Substitutions in a minibinder against BrxF

The target was the bacterial BREX-3 system P-loop-containing protein BrxF.

Target sequence: MGTIIEISRLPDDAAMISRLLIYMKAIQKMHEPRSVSKPLAEALLACKPNRRSMKLEQIFNNVLDTLPDGAVIKDIDVMFNPDYKVDVLKILMASRKRKRYSVIWPGRCEEGKLIYGEEGFPDYKTYDIENYDITCVIGGYGK

Starting binder sequence: MSADFEFDAEELRSATREERRRLVRRALAQGVPPADIILAVARIRARFPDGSLEEFFNLVSEARR

Predicted structure:
Amino acid sequence: MGTIIEISRLPDDAAMISRLLIYMKAIQKMHEPRSVSKPLAEALLACKPNRRSMKLEQIFNNVLDTLPDGAVIKDIDVMFNPDYKVDVLKILMASRKRKRYSVIWPGRCEEGKLIYGEEGFPDYKTYDIENYDITCVIGGYGK
Amino acid sequence: MSADFEFDAEELRSATREERRRLVRRALAQGVPPADIILAVARIRARFPDGSLEEFFNLVSEARR
Repeated sequence: MGTIIEISRLPDDAAMISRLLIYMKAIQKMHEPRSVSKPLAEALLACKPNRRSMKLEQIFNNVLDTLPDGAVIKDIDVMFNPDYKVDVLKILMASRKRKRYSVIWPGRCEEGKLIYGEEGFPDYKTYDIENYDITCVIGGYGK
Repeated sequence: MSADFEFDAEELRSATREERRRLVRRALAQGVPPADIILAVARIRARFPDGSLEEFFNLVSEARR
């Protein structure tokens, strides 16, 4: 279901990838990534604390709706707040069915897993890529 | 380059709740946008034993009153 490819093997302009593309880092050829941290944080600040978990997906979709079609987003870290008790990757994937976008992962990809945070901390999460309808793009760091 | 606000990670991690409140109030008084305070905490990658990004949401809301 989910796949991992090297960026050198990603089709350039000729293929429209229909599933969510997840990048590990910004690359030189990438359109200017749009930081979503500020609008997400502002919407969550405006939301009552006990409603943040249930509203997170709606808030995220509202932020995506302000961006151009095909936008590359970054800085989704606030979504991984463990108090929300949500599957962030499922939210990202479901939103791809509504709006064309891709995302820079704020973590790493190791041994078939997307990883956020560090072991031993409450926000640590791993996602088995094969269980999600996504494409992870690795390599090609433009630092 | 965007002028990203940052906390000192060790200062923030070792801070008491009252010290964290003071750090947040100082940042707001300096004109740091509330969202940038939240992002600065999130960028430290949750090295707090209690994982309290929600604490900073609450501190920011408290200080904005």

All structures and changes in binding described here were predicted, and none was measured.

The first variant combined E54M and N58D in the binder's third helix, and predicted binding was essentially unchanged. E54 had formed a salt bridge with target R52 and a hydrogen bond with target N81, while sitting near the like-charged target D83. Methionine instead rested against target N81, P82 and P122, and D58 lost the faint contacts of N58. Lost polar bonds may have been offset by new packing and less repulsion. The starting design remained the incumbent.

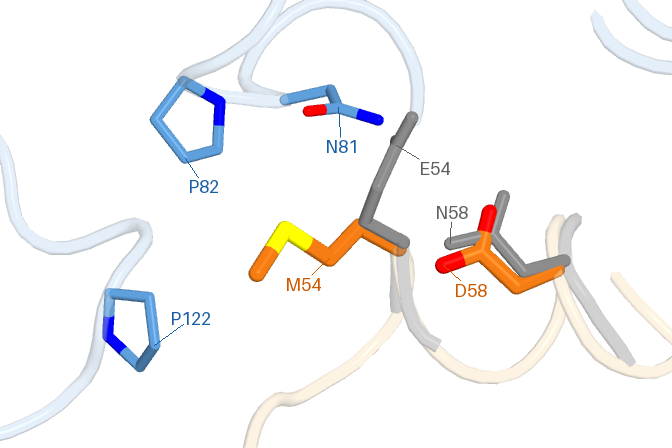
E54M and N58D near target N81, P82 and P122, with the old binder laid onto the new pose, old side chains gray, new ones orange and target residues blue. The close-ups each come from a single predicted structure, whose polar contacts are dashed; the text goes by what most predictions agree on, which may be fewer bonds.

A42V, in the second helix, made the modelled interaction much stronger. Alanine had only grazed target D77 and V78, whereas valine settled against D77, probably filling space left open by the smaller side chain. Binder N58 also gained a hydrogen bond to target R52. This variant became the incumbent.

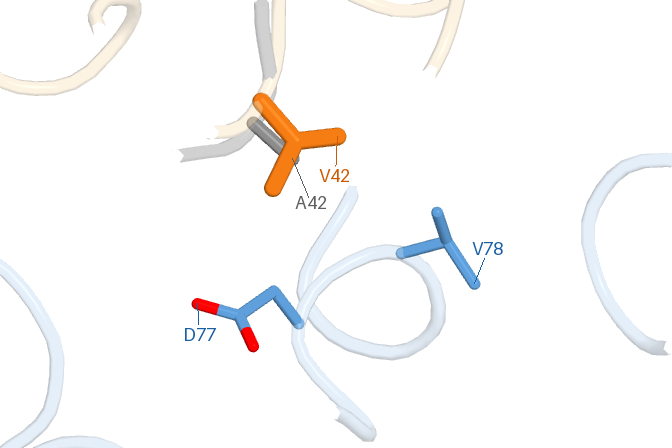
A42V beside target D77 and V78.

I38M in the second helix and F57W in the third together came out behind in the prediction. Both positions lost contact with target A41, and tryptophan also lost target L45 while keeping L44 and R52. The longer or bulkier side chains may have fitted this hydrophobic patch less well, though their effects were not separated.

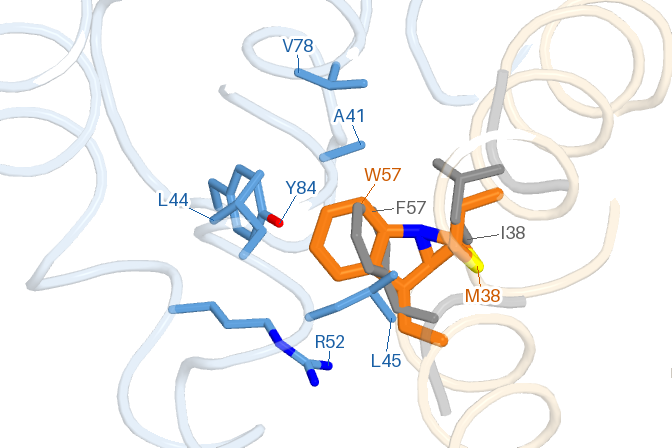
I38M and F57W among target A41, L44, L45 and R52.

D36M, in the second helix, reduced predicted binding. Aspartate had formed a salt bridge with target K38, and the uncharged methionine found no lasting partner. Losing that charge pair was the likely cost, and D36 stayed.

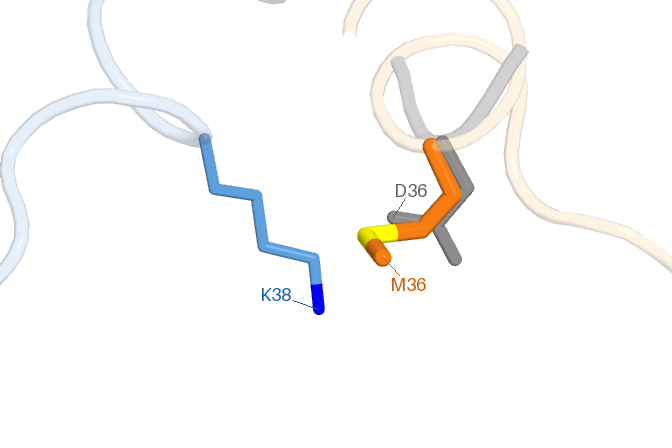
D36M with target K38.

A3E near the N-terminus and L59I in the third helix were predicted to be harmless but brought no gain. Neither position engaged the target consistently before or after, and the incumbent was retained.

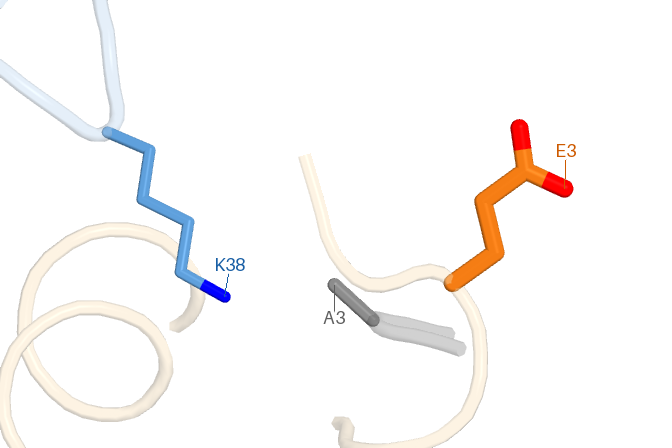
A3E with target K38.

The next variant paired P33E, in the loop before the second helix, with A46K within that helix, and predicted binding improved. E33 formed a salt bridge with target K38, despite lying near the negative target E42. K46 formed another with target D77, where alanine had merely brushed target F121. Both added complementary charges, so either could have supplied the gain. The pair was carried forward.

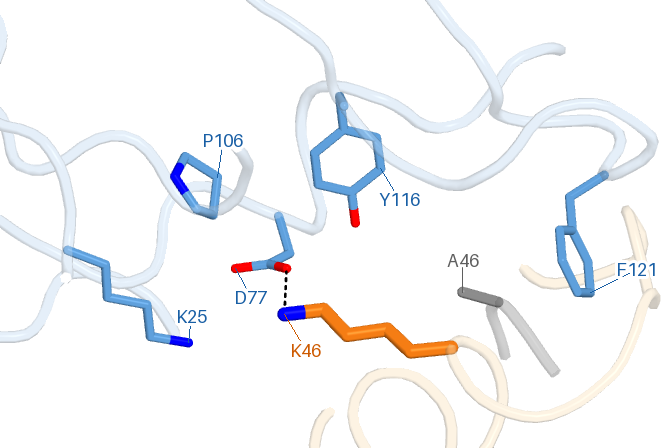
A46K near target K25, D77, Y116 and F121.

F57L left predicted binding about level and was not adopted. Leucine kept the ring's contacts with target L45 and R52 but lost L44. Meanwhile binder E54 gained a hydrogen bond to target Y84, and binder N58 met target P49. An aromatic ring was apparently unnecessary here if the side chain remained reasonably large and hydrophobic.

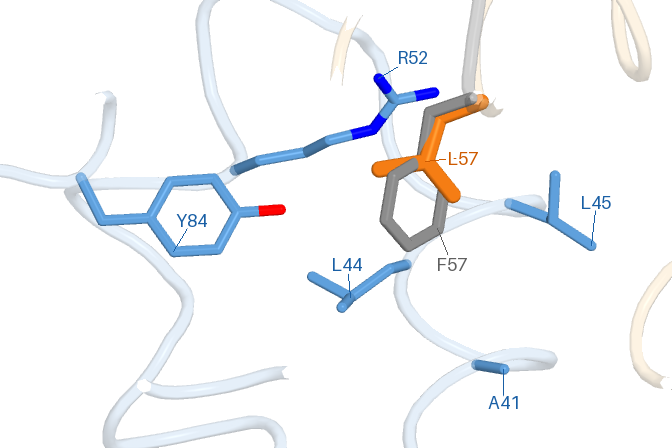
F57L with target L44, L45, R52 and Y84.

With L39V in the second helix and F57S in the third, the modelled interaction became much weaker. Valine preserved the contacts with target S37 and K38, but serine scarcely reached the target surface of L44, L45 and R52 that phenylalanine had covered. Binder L53 also lost target N81, and binder N58 lost its hydrogen bond to target R52. The small, polar serine was the likelier cause, although it was not tested alone.

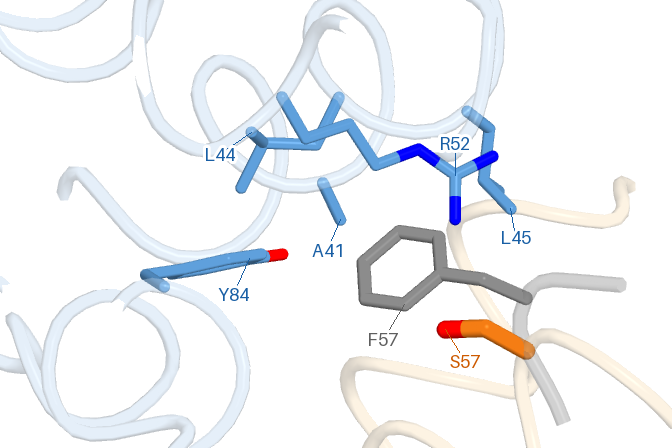
F57S with target L44, L45 and R52.

P34Y in the second helix, combined with N58V, came out far behind in the prediction. The binder could not be placed reliably on the target, so its new contacts were unknown. P34 had lightly touched target L45, and N58 had made a hydrogen bond to target R52 that a valine side chain cannot supply. Losing that bond or adding bulk at the start of the helix might have mattered, but neither explanation could be confirmed.

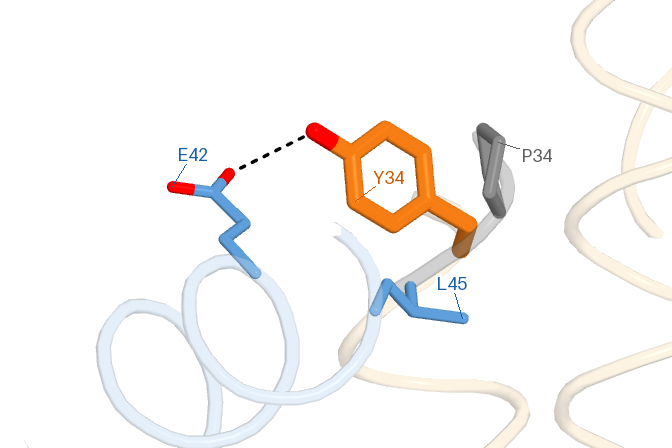
P34Y near target E42 and L45.

I44D had a neutral predicted effect and was not kept. Although it lay in the second helix among interface residues, neither side chain made lasting contact with the target, which may explain why the added charge was tolerated.

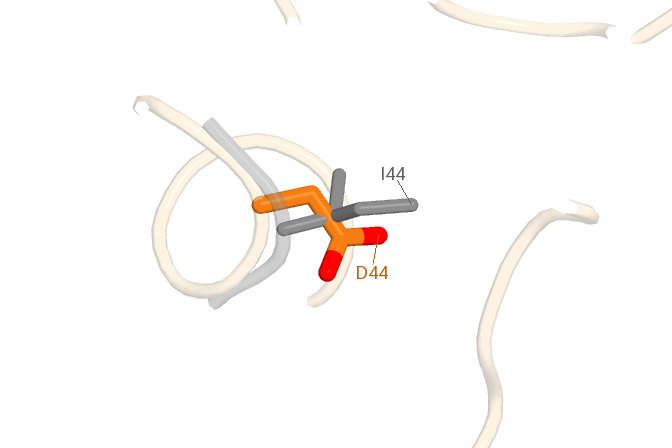
I44D, with no target residue near enough to be drawn.

R64A, near the end of the third helix, was predicted to be helpful and joined the incumbent. Arginine had only skimmed target L45, and alanine made no persistent contact. The contacts did not explain the gain.

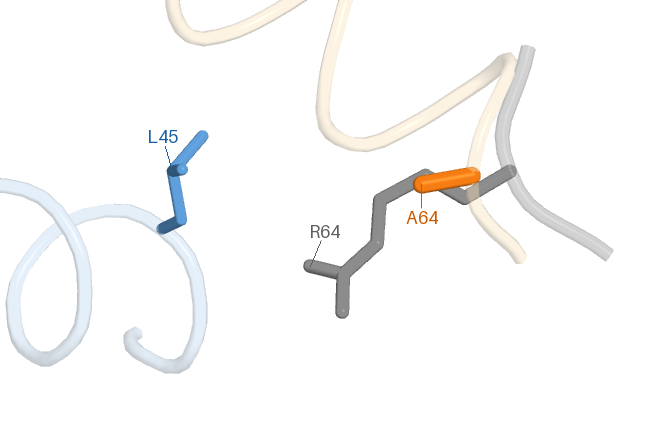
R64A with target L45.

P49A, in the loop after the second helix, and S61A, in the third helix, together left predicted binding unchanged. Proline's packing against target F121 and serine's hydrogen bond to target R52 gave way to glancing contacts, while binder F57 gained target A41. Neither old contact seemed essential in this setting, but the incumbent stood.

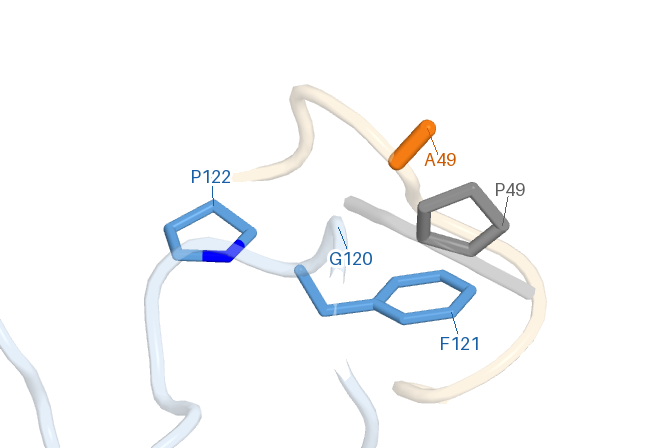
P49A beside target G120, F121 and P122.

V42L with K46A came out about even in the prediction and was set aside. Leucine reached target V78 as well as D77, and binder F57 also met V78. Alanine gave up the salt bridge to target D77 but removed a positive charge from near target K25. These gains and losses may have cancelled.

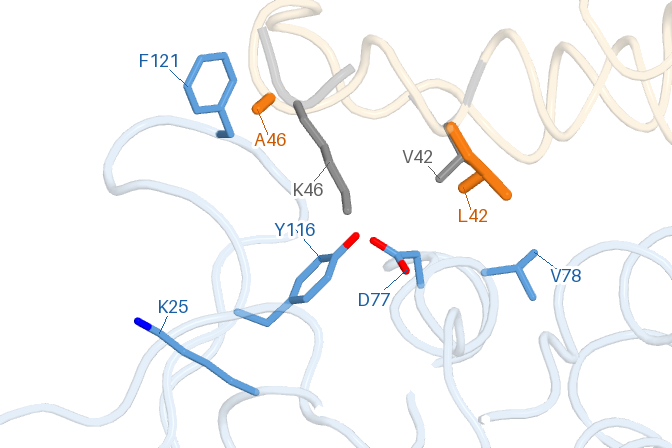
V42L and K46A with target K25, D77, V78 and F121.

M1P made no appreciable difference to predicted binding. The binder's first residue had no stable contact with the target in either form, and methionine was retained.

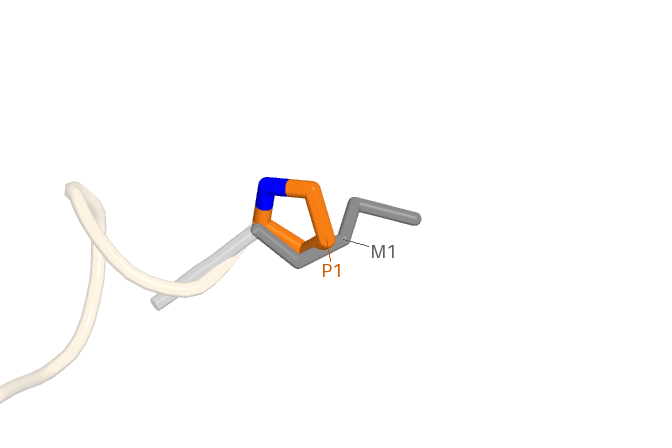
M1P, with no target residue within drawing range.

S14G, in a binder loop, was then combined with F57L, and the predicted effect was positive. Position 14 did not engage the target, while leucine this time held target L44 along with L45 and R52. Binder P49 gained target P122 and binder E54 bonded to target Y84, although binder S61 lost its hydrogen bond to target R52. Since F57L alone had been neutral on an earlier incumbent, glycine or the intervening R64A may have contributed indirectly. Both substitutions were carried forward.

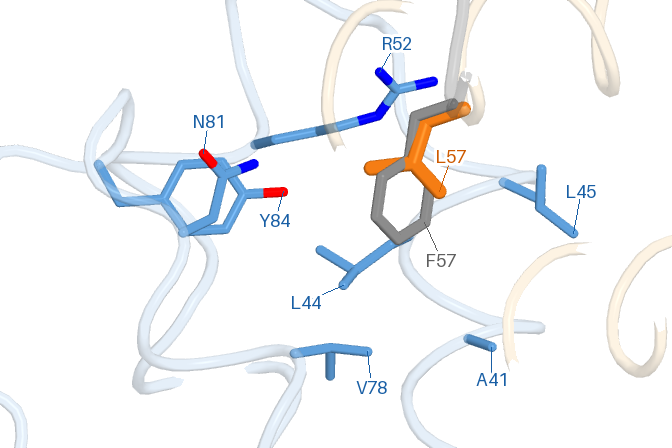
F57L among target L44, L45, R52, V78 and Y84.

L53N, in the third helix, sharply reduced predicted binding. Leucine had lain against target V78 and N81. Asparagine instead made hydrogen bonds to target Y116, D123 and the backbone of D77, while binder P49 lost target P122 and binder L57 lost target R52. The new polar bonds apparently could not replace hydrophobic packing, perhaps because burying an amide means stripping away its water.

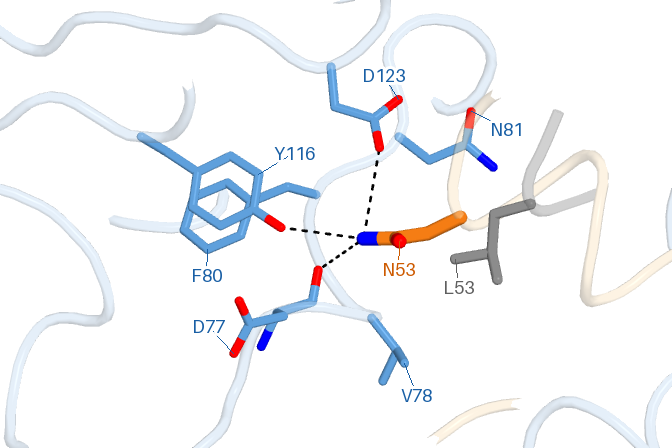
L53N with target D77, V78, N81, Y116 and D123.

K46P was predicted to be harmful. Proline exchanged the salt bridge with target D77 for contact with target F121, and binder P49 lost both F121 and P122 of the target. Binder R47 picked up target D77 and Y116, evidently without making up the difference. Because alanine had been tolerated here alongside V42L, distortion of the helix by proline was a more plausible cause than charge loss alone.

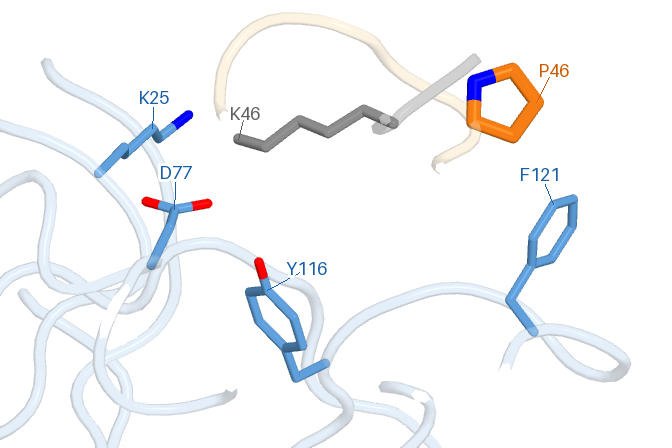
K46P near target D77, Y116 and F121.

I38V together with P49S weakened the modelled interaction. Valine still met target A41 and L45, while serine kept target F121 but lost P122. Binder A35 lost target E42 and binder K46 lost its salt bridge to target D77, despite new contacts from binder L39 and S61. This pattern suggested a small shift across the interface that could not be assigned to either substitution.

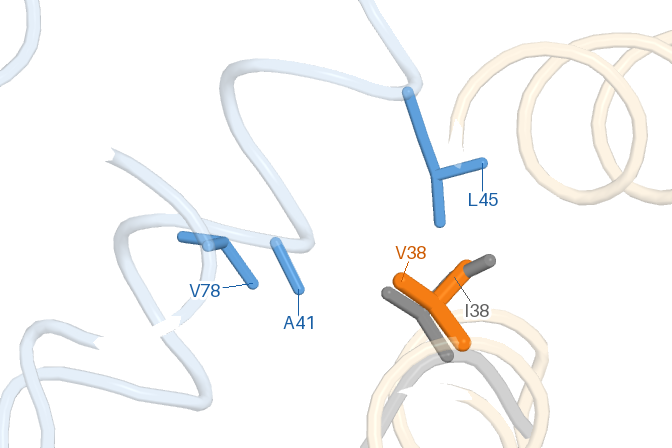
I38V with target A41, L45 and V78.

The best design overall carried S14G, P33E, A42V, A46K, F57L and R64A. Its predicted binding was much stronger than that of the starting design, and its interface was modelled with confidence.

Final binder sequence: MSADFEFDAEELRGATREERRRLVRRALAQGVEPADIILAVVRIRKRFPDGSLEEFLNLVSEAAR

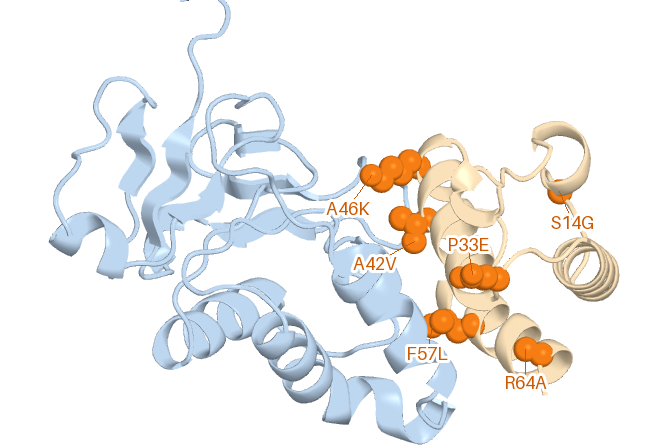
The whole final complex, with the target pale blue, the binder pale orange and side chains that differ from the start shown as orange spheres.

The predictions favored a hydrophobic center contributed by the binder's second and third helices. Binder I38, L57 and V60 covered the target patch around A41, L44 and L45, while binder V42 and L53 met target D77, V78 and N81. Valine in place of alanine at 42 gave the clearest single gain. Position 53 favored leucine over asparagine, and position 57 accepted leucine or phenylalanine, whereas variants containing tryptophan or serine there fell behind.

Around that center, the predictions favored complementary charges: binder D36 facing target K38, and the jointly introduced E33 and K46 facing target K38 and D77. Binder E54 and N58 bonded to target R52, and binder P49 lay against target F121 and P122, although positions 54 and 49 tolerated replacement in some paired variants. Alanine was preferred to arginine at binder position 64. The changes to avoid, by these predictions, were polar side chains at binder positions 53 and 57, loss of the acid at 36, proline at 46, and the pairings of P34Y with N58V and I38V with P49S.